Engineer: This site on an Aliarcobacter lysozyme inhibitor of the LprI family mixes acidic side chains, hydrophobic patches and exposed backbone. How does a small protein cover the greasy parts without leaving polar groups buried and unpaired?

The target sequence is: MNRNILILGFTFLIATSSYALDCENAMDTYSLKECAKIDYDKADKKLNKTYKQVMSLLDDEGKELLKKSQRAWITFRDLNAEFQSDSMRGGTGQGLIYTSILTEMTIEREKELSIKLNQ

The starting minibinder, 69 residues long, is: MDFDKDPEKAFEYYKKIAEEKGPSAAEVLSKLFEFVKNGSKRYSPKRKVGIIRELGEELLEELEKEEKQ

Modelled complex:
Amino acid sequence: MNRNILILGFTFLIATSSYALDCENAMDTYSLKECAKIDYDKADKKLNKTYKQVMSLLDDEGKELLKKSQRAWITFRDLNAEFQSDSMRGGTGQGLIYTSILTEMTIEREKELSIKLNQ
Amino acid sequence: MDFDKDPEKAFEYYKKIAEEKGPSAAEVLSKLFEFVKNGSKRYSPKRKVGIIRELGEELLEELEKEEKQ
Repeated sequence: MNRNILILGFTFLIATSSYALDCENAMDTYSLKECAKIDYDKADKKLNKTYKQVMSLLDDEGKELLKKSQRAWITFRDLNAEFQSDSMRGGTGQGLIYTSILTEMTIEREKELSIKLNQ
Repeated sequence: MDFDKDPEKAFEYYKKIAEEKGPSAAEVLSKLFEFVKNGSKRYSPKRKVGIIRELGEELLEELEKEEKQ
């Protein structure tokens, strides 16, 4: 076996692995964690966009009610994710469950608020 | 065991092992897996397998620590 081929092969594999992120096929710990963050960021961005759009439709009293309800919802979301992930306390699984719950709740909140845009 | 794109097979594998260690371990795993199975329909089958394996291996590792105490 040629020594130079082995060295080049290992180098290319390492570099390729470091940059390849495929969330459709995420199965390793690093990919699962990074993909969970990506999913949350997308959901959060969409919720923030919908929130701003709904705000633009409301009078001053409506704006204040939405602001207050959103603040209370954020507090509940974070506490609920903590509670639901507590069974995996201290491990990698806790972070995956926590972020997944934040994401699902954020997606559902966006859908709930978006109803105002379709009326 | 190779679960590839079969989250149910992955779950049953870890559930069976957890049941052999005790009914409380199997119950914890079942509750966590129901969240993955029902609460996140946007995950591909492969990604669900990855999540189930991560959770299952972590639970089994923790149970082995308790047995040594």

Analyst: We can follow swaps in the binder, comparing each design with the working design, meaning the best so far. All structures and changes in binding are computed predictions, with nothing measured in a lab.

Engineer: Take S to K at position 40 in helix 2, R to N at position 42 in the following loop, and R to F at positions 47 and 53 in helix 3.

Analyst: The predicted effect is strongly negative. In the starting binder, R42 forms salt bridges with target D39 and E104, R47 pairs with that same aspartate, and R53 hydrogen bonds to the backbone of target M27. Losing those arginines may be the cost, but this design has no reliable placement to inspect.

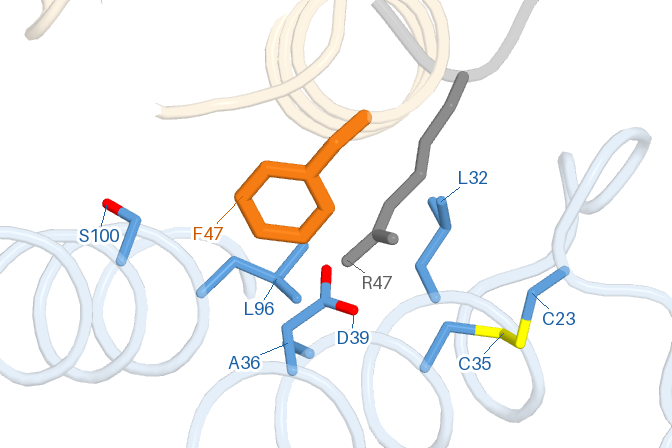
R to F at position 47 near target C35 and D39, with the old side chain gray, the new one orange and target residues blue. Only one of the repeated predictions is pictured each time, with dashes for its possible hydrogen bonds; a bond that most other predictions lack is treated as absent in the text.

Engineer: What about L to F at position 55, in helix 3?

Analyst: That is predicted to be harmful. Leucine rests against target M88, G93 and I97. Phenylalanine is also hydrophobic but may be too bulky here, though the resulting pose is uncertain.

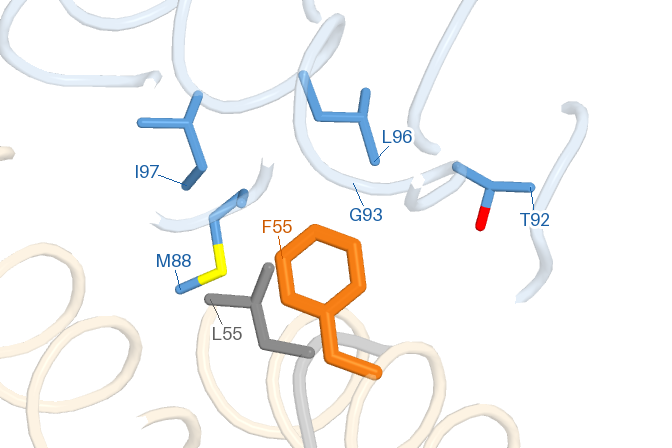
L to F at position 55, beside target M88, G93 and I97.

Engineer: And R to Y at position 47 alone?

Analyst: The modelled interface deteriorates sharply, leaving no dependable pose. Arginine lies against target A26 and C35 while pairing with D39. Tyrosine offers bulk and a hydroxyl, but presumably cannot replace the charge.

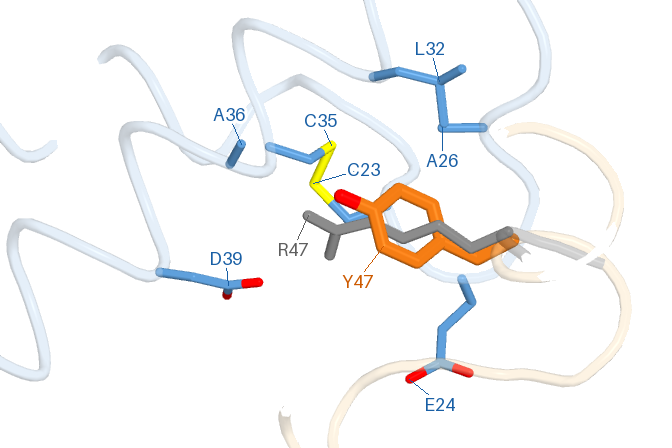
R to Y at position 47, with target A26, C35 and D39.

Engineer: How about G to I at position 39 in helix 2, with E to F at position 54 in helix 3?

Analyst: The modelled interface improves, and both swaps enter the working design. Glycine only grazes target E104, whereas isoleucine packs against S100. Phenylalanine gives up a hydrogen bond to target T29, keeps the packing on T29, T92 and L96, and adds L32, K33 and G93. Elsewhere, binder K41 and R42 gain salt bridges to target E104 and E108 respectively, and binder I51 meets target L96. Greater hydrophobic burial is a plausible reason, though neither swap can be credited separately.

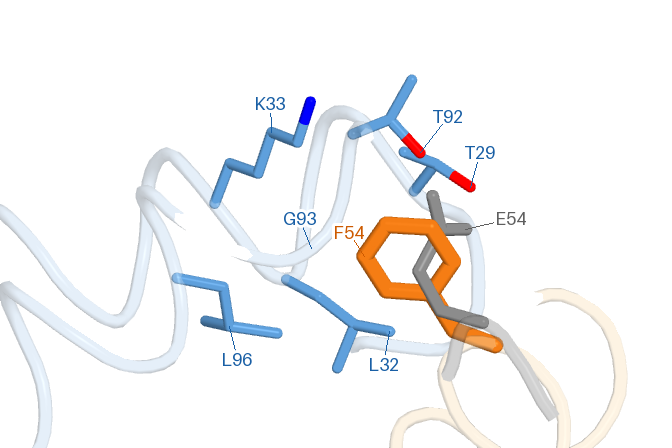
E to F at position 54, among target T29, L32, K33 and L96.

Engineer: Now K to Y at position 41 and S to N at position 44 in the loop, plus I to L at position 51 and E to L at position 58 in helix 3?

Analyst: The predicted effect is negative. Positions 44 and 51 keep their contacts, but tyrosine loses the salt bridge to target E104. Leucine at 58 cannot make glutamate's hydrogen bonds to target T92 and G93, and binder F54 loses some packing. The missing polar links are likely contributors.

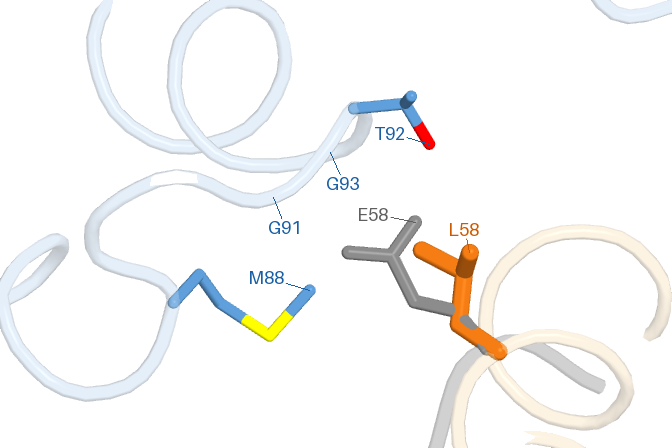
E to L at position 58, beside target M88, T92 and G93.

Engineer: Consider F to H at position 35 in helix 2, with three loop swaps: K to L at position 41, Y to R at position 43 and S to T at position 44.

Analyst: Together they are predicted to be harmful. Position 35 leaves the target's hydrophobic I97 and I101 for Q84, and position 41 loses its salt bridge. Threonine preserves serine's contacts. The new arginine pairs with target D39 and E104, apparently without making up the losses.

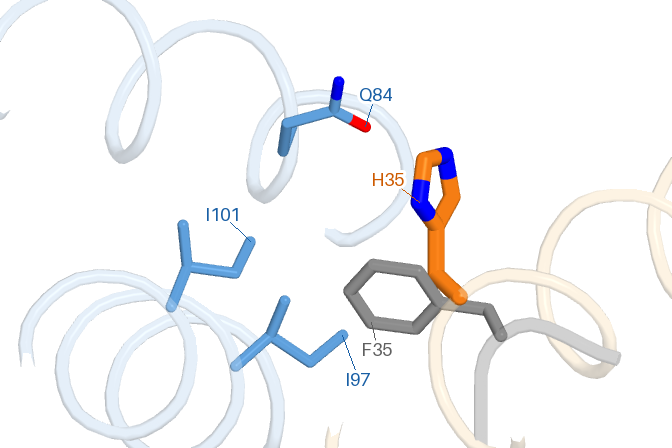
F to H at position 35, near target Q84, I97 and I101.

Engineer: What of K to D at position 41, R to M at position 42, R to H at position 47 and, also in helix 3, G to S at position 50?

Analyst: The modelled interface deteriorates badly, and the binder cannot be placed with confidence. The positive partners of target D39, E104 and E108 disappear, and the added aspartate may be repelled by that acidic patch.

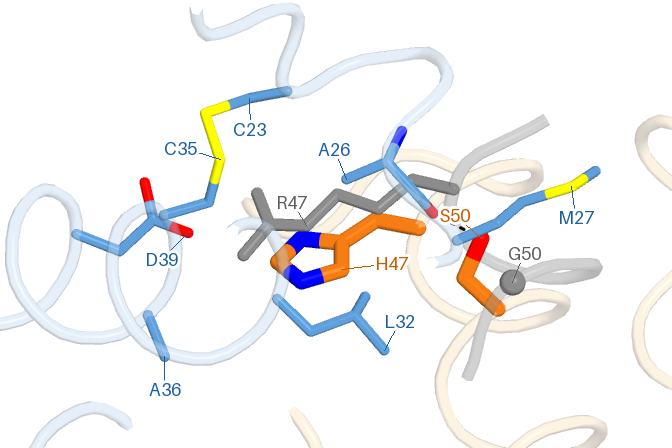
R to H at position 47 and G to S at position 50, with target M27, L32 and D39.

Engineer: What does R to A at position 47 do?

Analyst: It is predicted to be very harmful, with no trustworthy pose. Alanine has neither the charge to pair with target D39 nor arginine's long packing surface. Since tyrosine also fares poorly, reach and charge together probably matter.

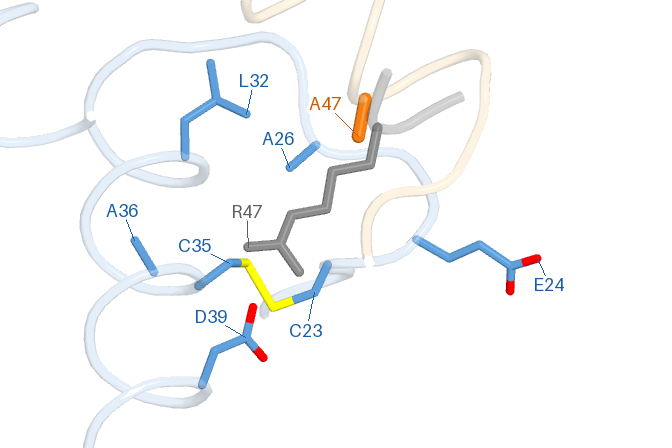
R to A at position 47, near target A26, C35 and D39.

Engineer: And F to L at position 35?

Analyst: The modelled interface improves greatly, so the working design takes this swap. Leucine touches target I97 and I101, just as phenylalanine does. Binder L32 gains contact with target M88 and binder I39 with target I101, while binder R47 leaves target C35. The smaller side chain may let helix 2 settle better, although the contacts hardly explain so large a gain.

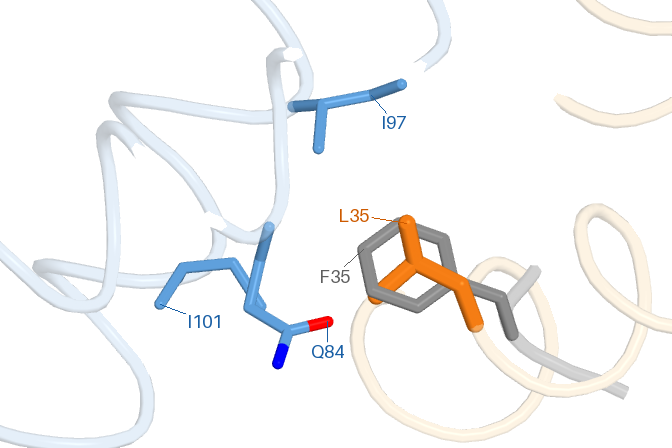
F to L at position 35, beside target I97 and I101.

Engineer: Suppose we combine D to L at position 4, in an early loop, with R to V at position 47, V to I at position 49 and R to Y at position 53 along helix 3.

Analyst: The predicted effect is strongly negative, and the placement is unreliable. Beforehand, binder V49 packs against target M27, which positions 4 and 53 merely brush. Losing the salt bridge from binder R47 could suffice, judging from the single swaps there.

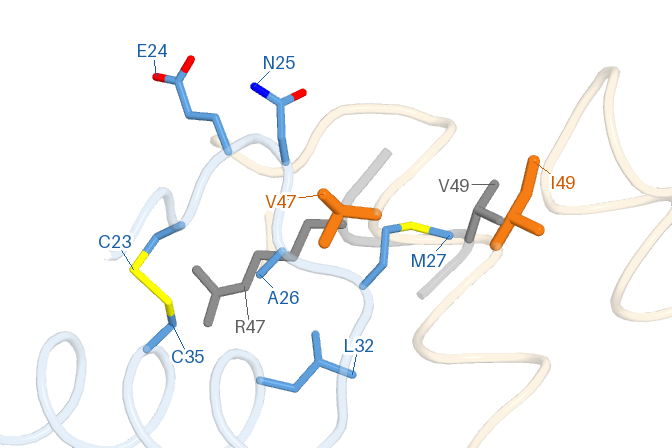
R to V at position 47 and V to I at position 49, with target A26 and M27.

Engineer: What about L to F at position 35, R to S at position 42, G to S at position 50 and F to A at position 54?

Analyst: That set is predicted to be very harmful. Alanine keeps little of the ring's broad packing, position 35 loses target I101, and the loop's salt bridges to target E104 and E108 vanish. New hydrogen bonds, including one from binder S50 to the backbone of target A26, seem insufficient to compensate.

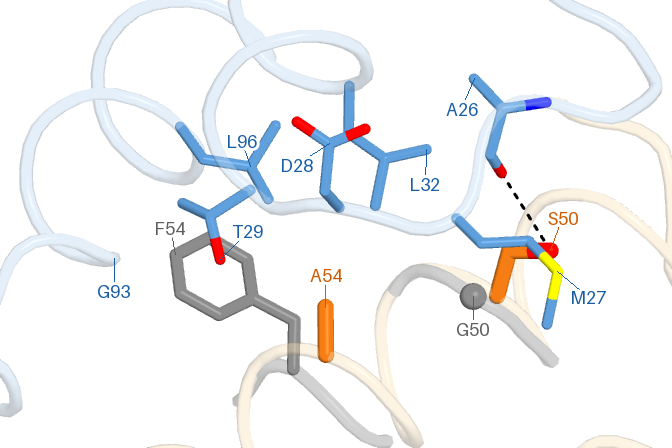
F to A at position 54 and G to S at position 50, near target A26, T29 and L32.

Engineer: Then L to M at position 32 in helix 2, K to R at position 41, S to N at position 44 and L to N at position 55?

Analyst: The modelled interface deteriorates severely. The first three are fairly conservative, but asparagine at 55 puts a polar amide where leucine covers target G93 and I97. That is a reasonable suspect, though no credible pose emerges and the swaps cannot be separated.

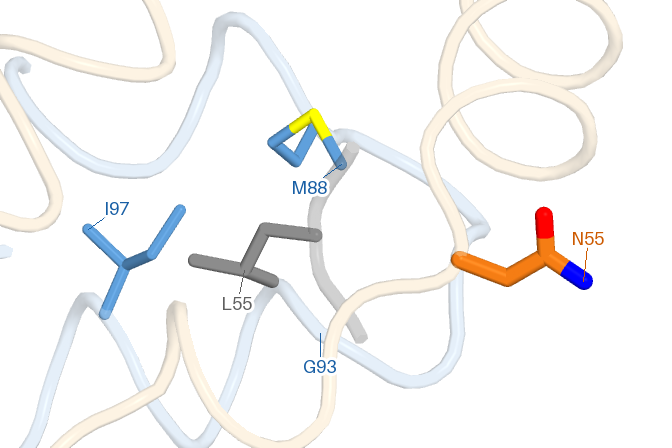
L to N at position 55, laid onto the earlier design's pose beside target M88, G93 and I97.

Engineer: Take K to E at position 5 in the early loop, R to E at position 47, G to S at position 50 and E to S at position 58.

Analyst: The predicted effect is heavily negative, again without a settled pose. Glutamate at 47 would face target D39 with a like charge, and serine at 58 may be too short to reach the backbone of target T92 and G93.

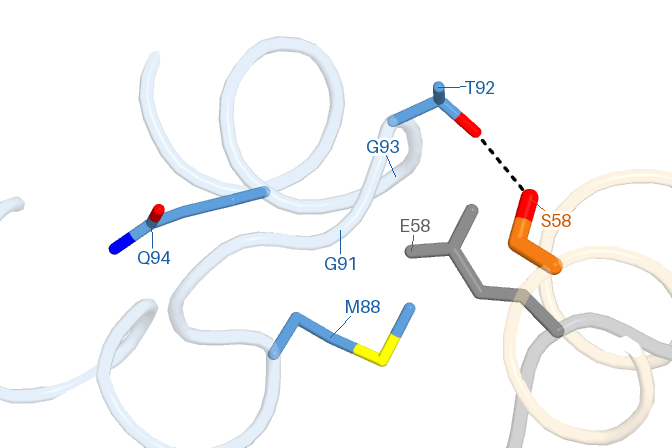
E to S at position 58, with target G91, T92 and G93.

Engineer: How about K to E at position 5, V to I at position 36 in helix 2, and G to A at position 56 and L to K at position 59 in helix 3?

Analyst: This is predicted to be helpful, and all four join the working design. Leucine at 59 scarcely reaches target M88, whereas lysine lies against it and hydrogen bonds to the backbone of S87. Binder R53 regains its bond to target M27, while binder L32 loses target M88. The other swapped positions make no lasting target contact, but alanine may steady the helix, so lysine cannot take sole credit.

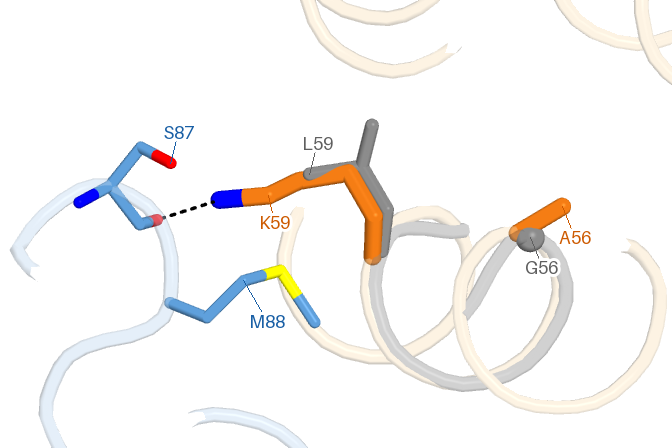
L to K at position 59 and G to A at position 56, with target S87 and M88.

Engineer: And R to I at position 42 with K to L at position 59?

Analyst: The modelled interface deteriorates greatly. Isoleucine still touches target I107, but positions 41 and 42 both lose their salt bridges to target E104. Position 59 also lets go of target S87 and M88. Hydrophobic side chains appear to be poor substitutes for this charged pair.

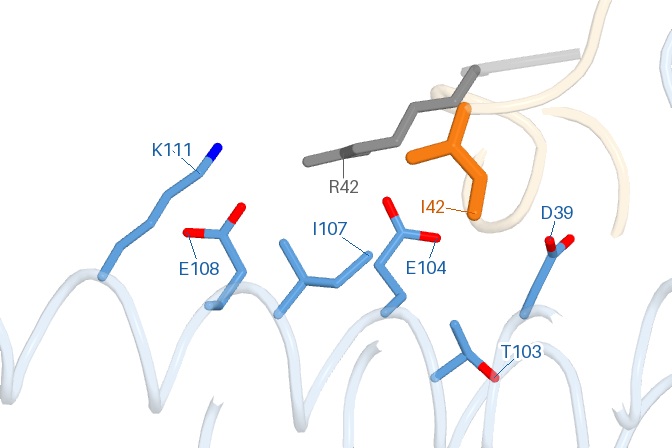
R to I at position 42, near target E104, I107 and E108.

Engineer: What about R to S at position 42 with G to S at position 50?

Analyst: The pair is predicted to be very harmful. Serine at 50 gains a backbone hydrogen bond to target A26 and packing on M27 and L32. However, serine at 42 holds no steady contact, and binder K41 loses target E104 too. The lost charge pairing may dominate, though a cost from enlarging the glycine remains possible.

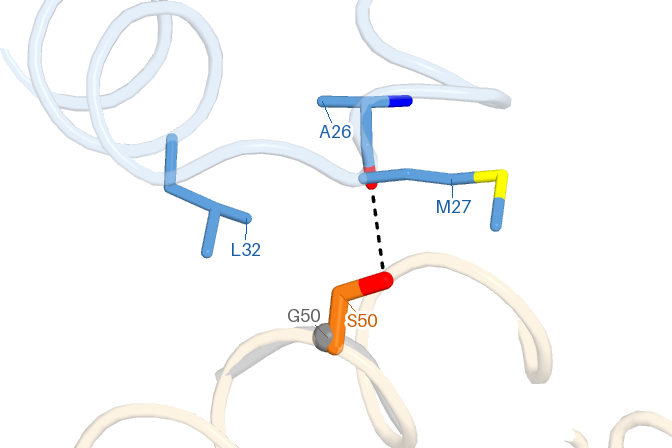
G to S at position 50, beside target A26, M27 and L32.

Engineer: What happens with L to R at position 55?

Analyst: The predicted effect is strongly negative. Arginine keeps target G93 but loses I97, and binder I39 and F54 shed contacts as well. Taken with phenylalanine and asparagine, this suggests a spot suited to a medium-sized aliphatic side chain.

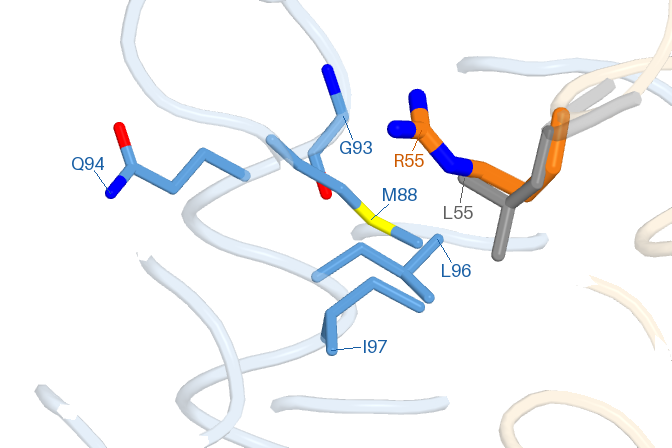
L to R at position 55, among target M88, G93 and I97.

Engineer: And S to A at position 44?

Analyst: It is predicted to be harmless but brings no gain, so serine stays. Alanine still rests on target E24 without the hydrogen bond to its backbone, which suggests that bond contributes little.

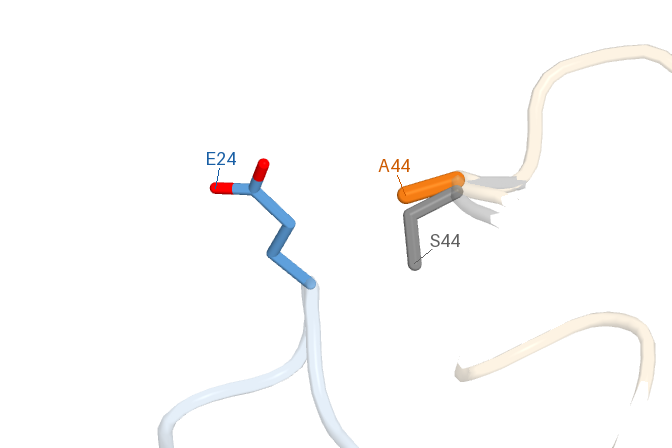
S to A at position 44, next to target E24.

Engineer: What about R to I at position 53?

Analyst: The predicted effect is about neutral, and the working design keeps arginine. Isoleucine drops the backbone hydrogen bond to target M27 and finds no stable replacement, so this arginine looks dispensable.

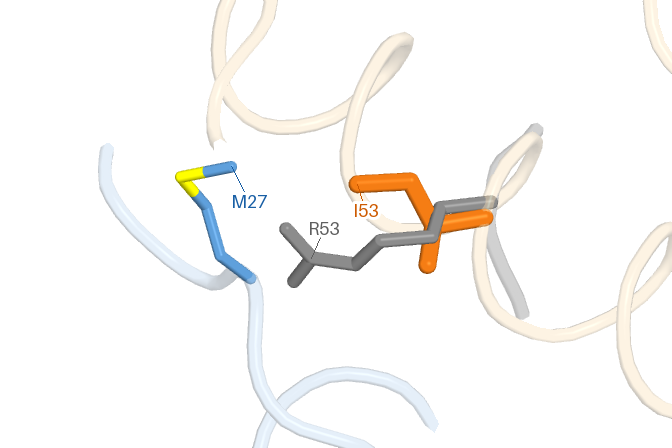
R to I at position 53, near target M27.

Engineer: Which design comes out best overall?

Analyst: The one carrying K to E at position 5, F to L at position 35, V to I at position 36, G to I at position 39, E to F at position 54, G to A at position 56 and L to K at position 59. Its modelled interface is confident and greatly improved over the start.

Its sequence is: MDFDEDPEKAFEYYKKIAEEKGPSAAEVLSKLFELIKNISKRYSPKRKVGIIRFLAEEKLEELEKEEKQ

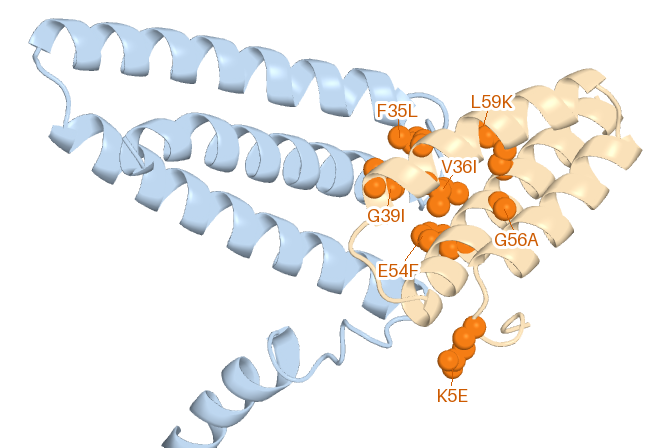
The whole final complex, with the target pale blue, the binder pale orange and side chains that differ from the start as orange spheres.

Engineer: So what does this target want from a binder?

Analyst: The predictions favor positive charge facing its acidic patch. The clearest case is binder R47 against target D39. Binder K41 and R42 against target E104 also look important, though that evidence comes from combined swaps.

They also favor hydrophobic side chains of suitable size: binder L35, I39 and L55 around target I97, and the ring of binder F54 spanning target T29, L32 and L96. At the target loop from S87 to T92, binder E58 and K59 supply backbone hydrogen bonds, again without single swaps to confirm their worth. The hydrogen bonds from positions 44 and 53 appear optional.

The changes to avoid, on these predictions, are replacing arginine at 47, stripping charge from 41 and 42, putting phenylalanine at 35 or 55, and making 55 polar or charged.